Student: The target is the NHR domain of the mouse E3 ubiquitin-protein ligase NEURL1B: APRFHAQAKGKNVRLDGHSRRATRRNSFCNGVTFTQRPIRLYEQVRLRLVAVRPGWSGALRFGFTAHDPSLMSAQDIPKYACPDLVTRPGYWAKALPENLALRDTVLAYWADRHGRVFYSVNDGEPVLFHCGVAVGGPLWALIDVYGITDEVQLLES

The starting minibinder is: SEEEEEEEEEAEEDIKYLKKIKKKFKEPDLIAGIKIILEILNEALKKRTPPKYDQLIEISKDLIEDVKNPEAKRKLREYLRRVKRQLRRARRQ

Predicted complex (target, then binder):
């Protein structure tokens, strides 16, 4: 299973010792994370939504980037994936509907060879989430631990 | 209650105001940022709860800094003032 990138992350993100659990602290924002390695086409990025904080609005943003997080400075990681990354070329992300972002939910998402992104909640029916992802090069997962989503854990495929 | 109806009316008015800004000014950062604010407002209306005013304020301040068009900035500052007034009213309850 992939790990979170230990350096390219938002200011409020705390990672566990194996970089598989990400907690956002202090506020509702600055929770942007990336995987350390590229994600293969059809490889599921699987997340357990470990903690939910009801004092905010909105939930996890997730998707992919064509930009290598190892080339990013932590100081250059913006507060918000939406809008601050998704308005740039090579970033694709959207919010998980808040009503699906329940504590202990398992989210799985992946890109196909046609640049489509699907997600599934608790191994339910896949939902088409995004189109137009550039699949000719490597993609890293982009996960913004945002709003009511307070902590996520990367799981084995 | 009358307070809940007033809060819902204000949220609906703010949605209309923000949609007009989004339609008139075509900056990508503006459009994306307004969409985020609209998601928060629409969710609050669906749940019949007050929107999270302090969150809206923080997002609005960041959006105002990022938007380049001076008229769009002025209109977003007007929205920010509305939200600050709504927060002050909510705290007096």
């Amino acid at each position: 299973a992939p790990r979170f990138h230990a350096q390219a992350k938002g200011k409020n993100v705390r990672l566990d010792g194996h970089s598989r659990r990400a907690t956002r602290r202090n506020s509702f924002c600055n929770g942007v994370t990336f995987t350390q390695r590229p994600i293969r086409l059809y490889e599921q990025v699987r997340l357990r939504l470990v903690a939910v904080r009801p004092g905010w609005s909105g939930a996890l943003r997730f998707g992919f980037t064509a930009h290598d997080p190892s080339l990013m400075s932590a100081q250059d990681i913006p507060k918000y994936a939406c809008p601050d990354l998704v308005t740039r070329p090579g970033y694709w992300a959207k919010a998980l509907p808040e009503n699906l972002a329940l504590r202990d939910t398992v989210l799985a998402y992946w890109a196909d060879r046609h640049g489509r992104v699907f997600y599934s909640v608790n191994d339910g029916e896949p939902v088409l989430f995004h189109c137009g992802v550039a699949v000719g090069g490597p993609l890293w997962a982009l996960i913004d631990v945002y709003g009511i989503t307070d902590e996520v854990q990367l799981l084995e495929s | 209650s009358e307070e809940e109806e007033e809060e819902e009316e204000e949220a609906e008015e703010d949605i209309k105001y923000l949609k007009k800004i989004k339609k008139k000014f075509k900056e990508p950062d503006l459009i994306a940022g307004i969409k985020i604010i609209l998601e928060i407002l629409n969710e609050a209306l669906k749940k019949r709860t007050p929107p999270k005013y302090d969150q809206l304020i923080e997002i609005s301040k960041d959006l105002i800094e990022d938007v380049k068009n001076p008229e769009a900035k002025r209109k977003l500052r007007e929205y920010l003032r509305r939200v600050k007034r709504q927060l002050r009213r909510a705290r007096r309850q």

Tutor: All the structures and binding outcomes we discuss are computed predictions, not measurements.

Student: Which binds more tightly, the starting binder or its Lys52 to Met variant?

Tutor: The starting binder, by a wide predicted margin, so it remains the current lead. Its loop residue Lys52 rests against target Trp56, whereas methionine yields no reliable binding arrangement. Both side chains are long, which suggests the charged tip matters.

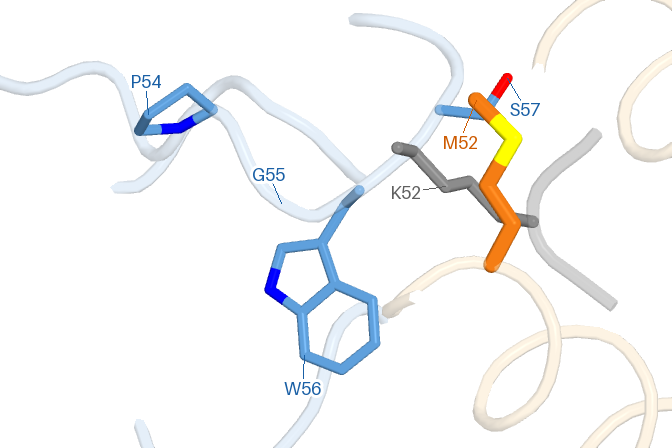
Binder Lys52 to Met is shown with the old side chain gray, the new one orange, and target Pro54, Gly55, Trp56 and Ser57 blue. Dashes in these pictures mark polar contacts in a single prediction; the discussion ignores those that don't recur across predictions.

Student: Do Asp29 to Tyr, Lys47 to Tyr and Gln55 to Thr together improve affinity?

Tutor: No, predicted affinity drops. The binder sits differently, and its position 29 trades a hydrogen bond to target Thr87 for contact with target Tyr80. Its position 47 loses a salt bridge to target Glu98. Binder Gln55 lies against target Phe28, Trp56 and Ser57, hydrogen bonding to the target's Ser57 backbone and Tyr146; the shorter threonine only grazes target Asn26.

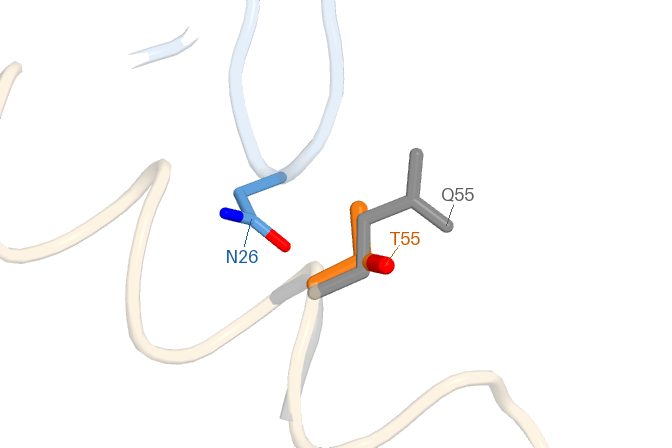
Binder Gln55 to Thr appears near target Asn26, with the old binder overlaid on the new pose.

Student: Ala32 to Ser with Ile59 to Met: good idea or bad idea for binding?

Tutor: Bad idea here; predicted binding falls sharply. In the current lead, Ala32 touches target Pro83, and Ile59 touches target Phe28 and Tyr80. The variant has no dependable placement, so its contacts cannot explain the loss.

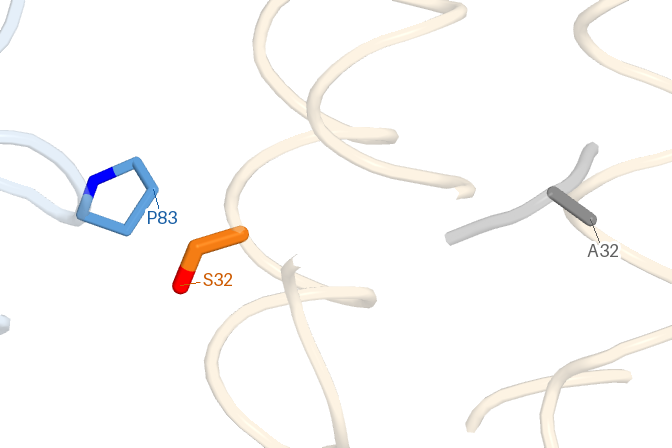
Binder Ala32 to Ser appears near target Pro83, with the old binder overlaid on the new pose.

Student: Compare Ala32 to Ser plus Ile36 to Gln with the current lead. Which binds more tightly?

Tutor: Neither; they look equivalent in the predictions, and the lead stays. Binder Ser32 hydrogen bonds to target Asp84. Where binder Ile36 simply touches target Cys82, glutamine meets target Tyr80 and hydrogen bonds to the target's Arg61, Tyr146 and Cys82 backbone. But the binder shifts and loses other contacts, including its Asp29 bond to target Thr87, perhaps cancelling the gains.

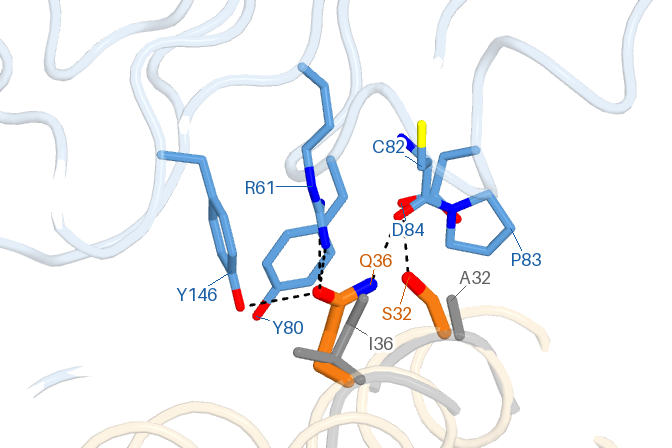
Binder Ile36 to Gln and Ala32 to Ser are overlaid near target Arg61, Tyr80, Cys82, Asp84 and Tyr146.

Student: Does Ile36 to Phe improve affinity?

Tutor: No, predicted affinity is steady, and the mutation is not kept. The larger ring reaches target Tyr80, Pro83 and Tyr146 instead of Cys82, while binder Ile59 and Asp62 lose their packing against target Tyr80. That looks like an even trade.

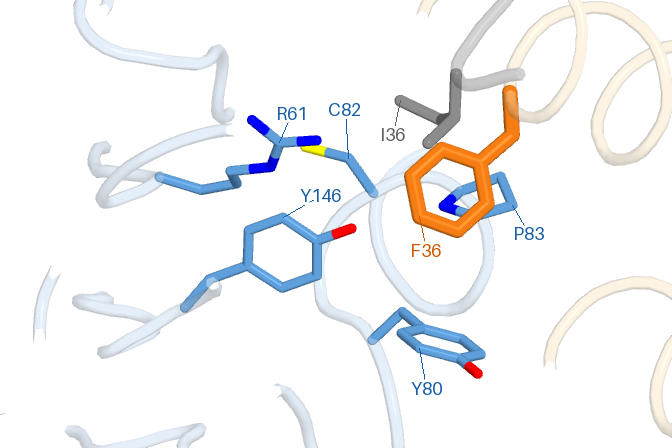
Binder Ile36 to Phe is shown with target Arg61, Tyr80, Cys82, Pro83 and Tyr146.

Student: Gly33 to Ile, Ile36 to Ser and Glu58 to Met: good idea or bad?

Tutor: Bad idea; modelled binding drops steeply, with no convincing complex. This step removes binder Glu58's salt bridge to target Lys79, shrinks the side chain facing target Cys82, and adds bulk where glycine skims target Pro83. Any of these could contribute.

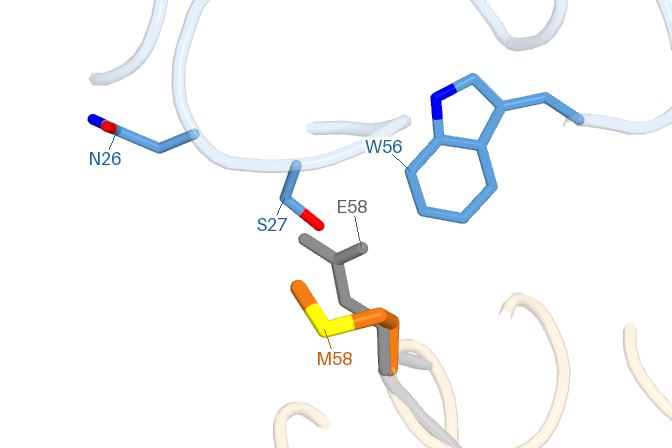
Binder Glu58 to Met is overlaid near target Asn26, Ser27 and Trp56.

Student: Which binds more tightly, the current lead or a variant with Glu43 to Lys and Arg77 to Glu?

Tutor: The current lead is predicted to. Binder Lys43 turns a like-charge pairing with target Glu98 into a salt bridge, and binder position 77 has no lasting target contact either way. However, binder Gln55 loses its packing against target Trp56, and binder Ile59 against target Phe28 and Tyr80, which may outweigh the better charge match.

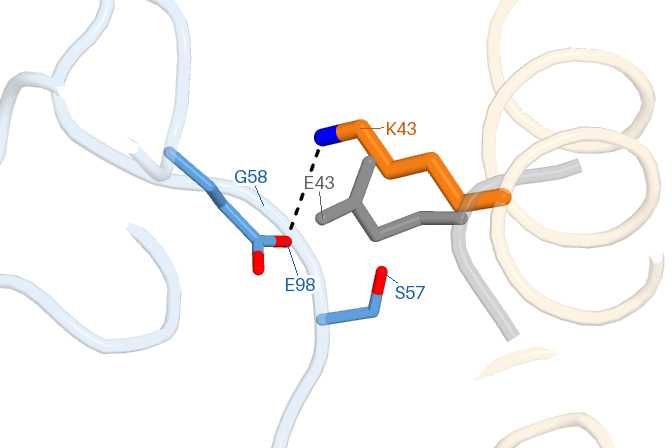
Binder Glu43 to Lys is shown with target Ser57, Gly58 and Glu98.

Student: Can you tell me whether Ile36 to Thr, Glu43 to Lys and Lys46 to Arg improve affinity?

Tutor: They don't; computed affinity holds steady, so the lead is unchanged. Binder Lys43 pairs with target Glu98 and bonds to the target's Trp56 backbone, but binder Lys47 loses its own bridge to that glutamate. Binder Thr36 only brushes target Arg61, Cys82 and Tyr146, and binder position 46 still has no stable partner.

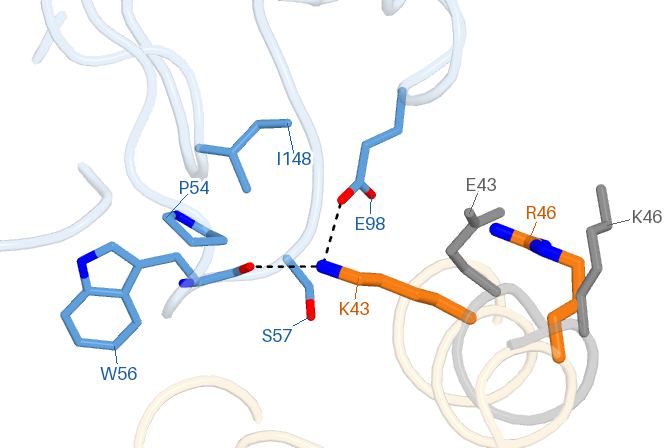
Binder Glu43 to Lys and Lys46 to Arg are shown with target Trp56, Ser57 and Glu98.

Student: Is Asp54 to Met with Gln55 to Trp a good idea or a bad one?

Tutor: A bad one; expected binding is far weaker, and no trustworthy arrangement emerges. Binder Asp54 has no steady contact to lose, so I suspect the bulky tryptophan, which cannot reproduce glutamine's hydrogen bonding to target Ser57 and Tyr146. The two mutations are not separated, though.

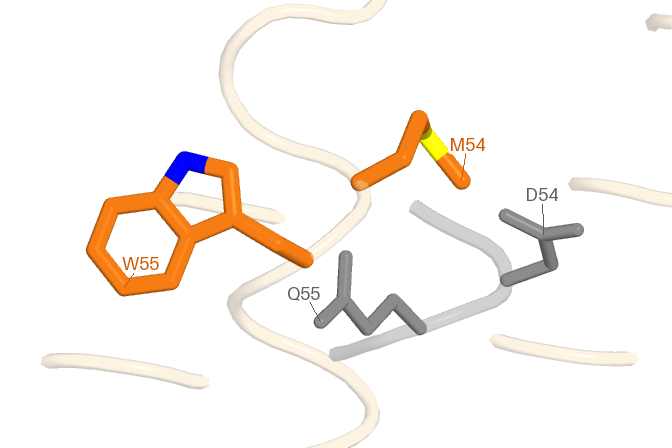
Binder Gln55 to Trp and Asp54 to Met are overlaid, with no target residue close enough to draw.

Student: Compare Ile36 to Val plus Gln55 to Ser with the current lead. Which holds on more tightly?

Tutor: Probably the current lead, though the prediction leaves some doubt. Binder Val36 touches target Tyr80, and binder Ser55 bonds to the backbone of target Gly55 and Ser57. Yet the binder shifts and loses its salt bridges from Lys47 to target Glu98 and from Glu58 to target Lys79, which may cost more.

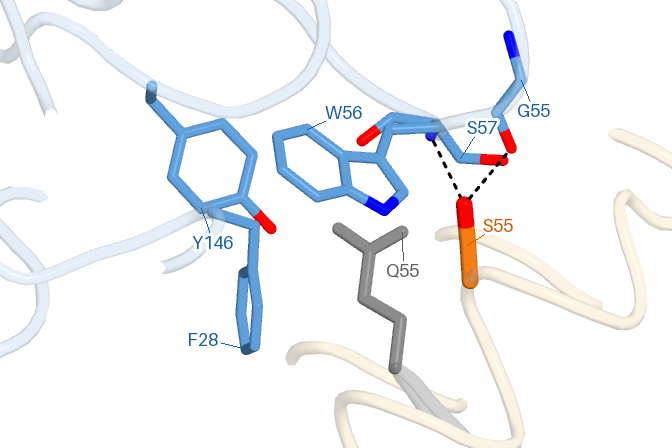
Binder Gln55 to Ser is shown with target Phe28, Gly55, Trp56, Ser57 and Tyr146.

Student: Does combining Ile36 to Gln with Ile59 to Met improve affinity?

Tutor: Yes, predicted affinity improves greatly, and this becomes the current lead. Binder Gln36 again lies against target Tyr80, its amide bonding to the target's Arg61, Tyr146 and Cys82 backbone as isoleucine cannot. Binder Met59 keeps contact with target Phe28 and reaches target Trp56 instead of Tyr80. The binder shifts, and its Glu58 gains target Arg53 and Trp56. Flexible, unbranched methionine may suit the position that glutamine favors.

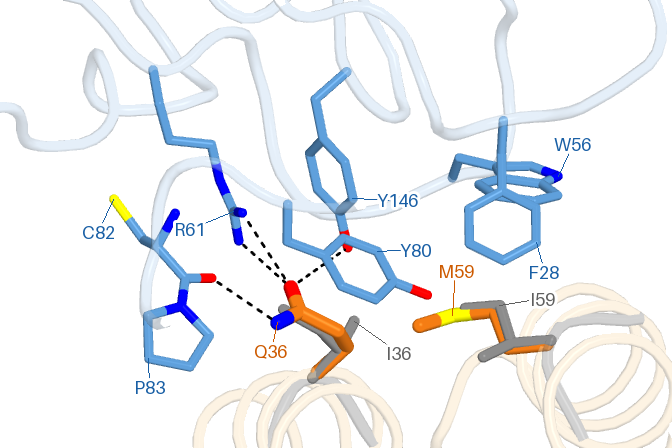
Binder Ile36 to Gln and Ile59 to Met are overlaid near target Phe28, Trp56, Arg61, Tyr80, Cys82 and Tyr146.

Student: On that lead, Ala32 to Ser, Lys47 to Glu and Glu58 to Ala: good idea or bad?

Tutor: Bad idea; predicted binding is much weaker. Binder Ser32 gains a hydrogen bond to target Asp84, but reversing the charge at binder position 47 removes its bridge to target Glu98. Binder Ala58 keeps target Trp56 while losing target Phe28 and Arg53. The missing salt bridges are plausible causes.

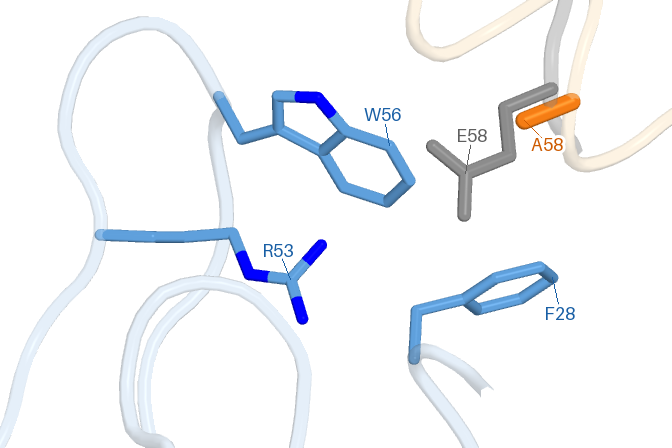
Binder Glu58 to Ala is shown with target Phe28, Arg53 and Trp56.

Student: Which binds more tightly, the current lead or its Gly33 to Trp and Gln36 to Leu variant?

Tutor: The current lead, according to the predictions. Binder Trp33 covers target Tyr80 and Pro83, but binder Ala32 loses both. Binder Leu36 touches target Cys82 and Pro83 without glutamine's hydrogen bonds, and binder Glu39 loses its salt bridge to target Arg61. Nonpolar contact seems a poor substitute for that polar network.

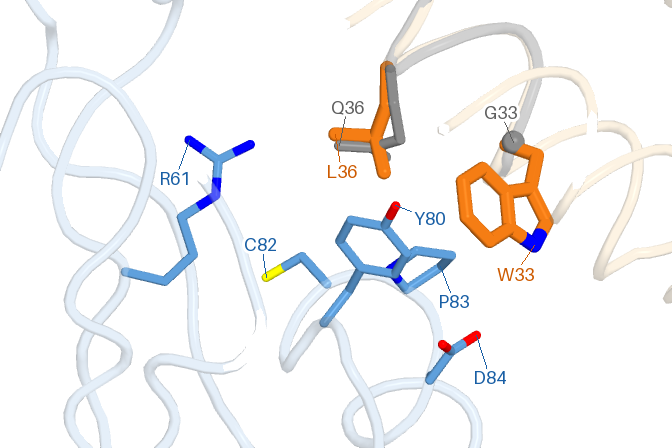
Binder Gln36 to Leu and Gly33 to Trp are overlaid near target Arg61, Tyr80, Cys82 and Pro83.

Student: Does Ala32 to Val alone improve affinity?

Tutor: No, modelled affinity drops a long way. Alanine fits against target Tyr80 and Pro83, while valine meets target Tyr80 and the charged Asp84. Binder Gln36 loses its bonds to target Arg61 and Cys82, and binder Glu39 its salt bridge. The branched side chain may push its helix out of alignment.

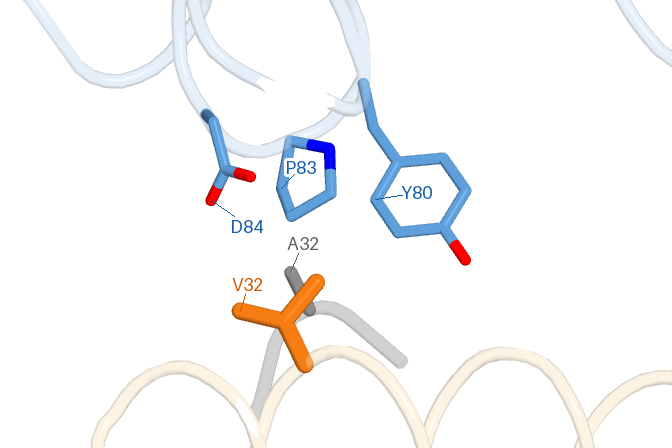
Binder Ala32 to Val is shown with target Tyr80, Pro83 and Asp84.

Student: Tyr17 to Phe, Gln36 to Ile and Met59 to Ile: good idea or bad?

Tutor: Bad idea; computed binding drops. Binder position 17 makes no lasting target contact, and the other mutations restore the starting isoleucines. Binder position 36 gives up its hydrogen bonds for simple contact with target Cys82, and position 59 returns from target Trp56 to Tyr80, apparently undoing the earlier gain.

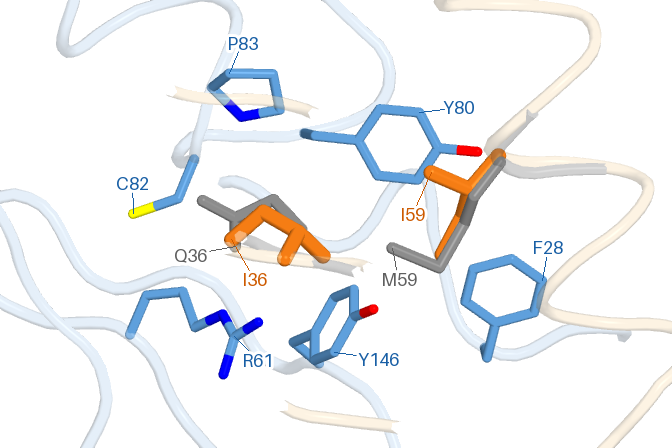
Binder Gln36 to Ile and Met59 to Ile are overlaid near target Phe28, Arg61, Tyr80, Cys82 and Tyr146.

Student: Compare Ala32 to Ser alone with the current lead. Which binds more tightly?

Tutor: The serine variant, by a slight predicted margin, making it the current lead. Its small side chain keeps target Pro83, leaves target Tyr80 and hydrogen bonds to target Asp84. Binder Glu58 loses its bridge to target Arg53, perhaps limiting the gain.

Context matters here. Against the start, binder Ser32 with Met59 fares far worse, and Ser32 with Gln36 only ties. All three together do well, suggesting that Gln36 and Met59 depend on each other.

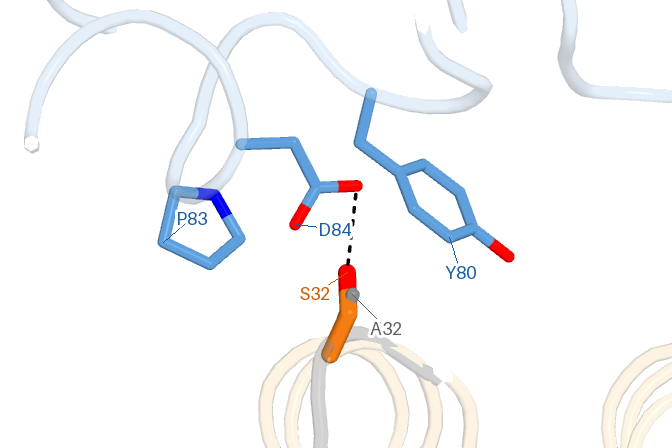
Binder Ala32 to Ser is shown with target Tyr80, Pro83 and Asp84.

Student: Do Gln36 to Leu, Ile40 to Val and Lys52 to Met improve affinity?

Tutor: No, predicted affinity falls sharply, and the binder cannot be placed with confidence. Leucine cannot make binder Gln36's hydrogen bonds, methionine lacks the polar tip of binder Lys52, which here bonds to target Ser57, and valine shortens a side chain touching that same serine. The lost polar groups are the likelier causes, given earlier steps.

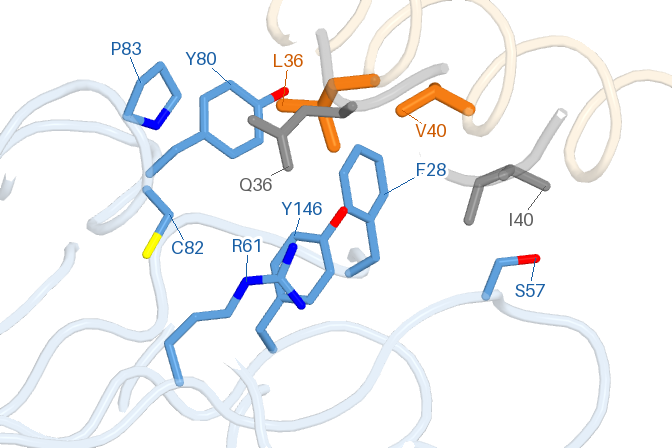
Binder Gln36 to Leu and Ile40 to Val are shown with target Ser57, Arg61, Tyr80, Cys82 and Tyr146.

Student: Ile40 to Val, Asn42 to Arg and Glu43 to Lys: good idea or bad?

Tutor: Good idea; predicted affinity rises, and all three join the current lead. Binder Lys43 replaces a like-charge pairing with a salt bridge to target Glu98, and this time binder Lys47 also bridges to it. Binder Val40 lets go of target Ser57, position 42 has no steady partner before or after, and binder Lys52 gains target Trp56. The charge reversal is a tempting explanation, but it is not isolated, and earlier combinations containing it bring no gain.

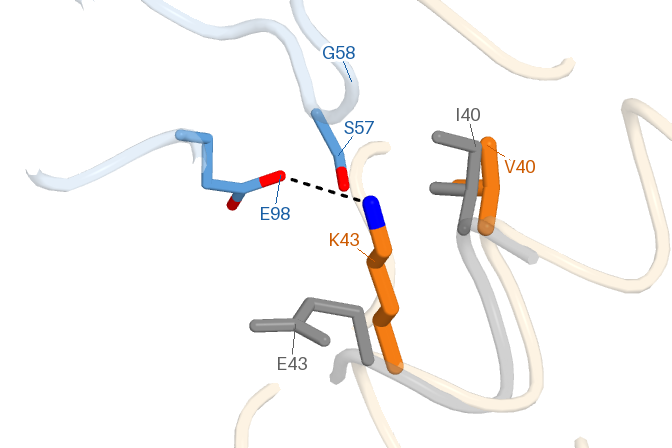
Binder Glu43 to Lys and Ile40 to Val are shown with target Ser57, Gly58 and Glu98.

Student: Which binds more tightly, the current lead or a variant with Gln36 to Asn and Gln55 to Ala?

Tutor: The current lead, by a large computed margin; the variant finds no reliable fit. Asparagine keeps the amide but may be too short to span target Arg61, Cys82 and Tyr146. Alanine removes most of a side chain that lies against target Trp56 and bonds to the target's Ser57 backbone.

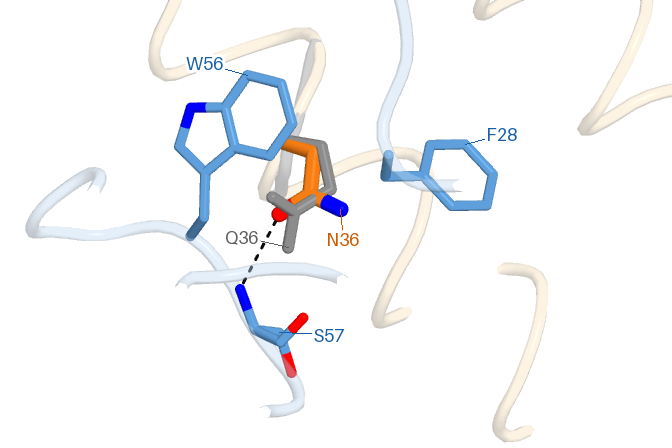
Binder Gln36 to Asn is overlaid near target Phe28, Trp56 and Ser57.

Student: Which design is best overall?

Tutor: The current lead, predicted to bind far better than the start. It carries Ala32 to Ser, Ile36 to Gln, Ile40 to Val, Asn42 to Arg, Glu43 to Lys and Ile59 to Met.

Its sequence is: SEEEEEEEEEAEEDIKYLKKIKKKFKEPDLISGIKQILEVLRKALKKRTPPKYDQLIEMSKDLIEDVKNPEAKRKLREYLRRVKRQLRRARRQ

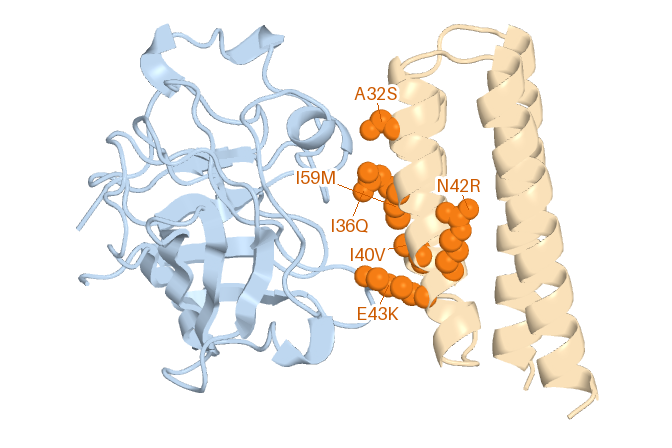
The whole final complex shows the target pale blue, the binder pale orange, and side chains that differ from the start as orange spheres.

Student: What does this target want from a binder?

Tutor: On the binder's second helix, the predictions favor glutamine at 36, bonding to target Arg61, Tyr146 and the Cys82 backbone, provided methionine accompanies it at binder position 59. They also favor a small residue at 32, with serine reaching target Asp84. The best design matches charges too, with its Glu39 facing target Arg61 and its Lys43 and Lys47 facing target Glu98.

In the binder's loop and third helix, they favor Lys52 beside target Trp56, Gln55 bonding to the target's Ser57 backbone, and the long Glu58 and Met59 side chains against target Phe28 and Trp56. Binder Asp62 and Asp66 pair with target Lys79.

The clearest things to avoid in the binder are valine at 32 and methionine at 52, each predicted to be very costly alone. Replacing its Gln55 or Lys47, or Gln36 once established, also fares poorly, though that evidence comes only from combined mutations.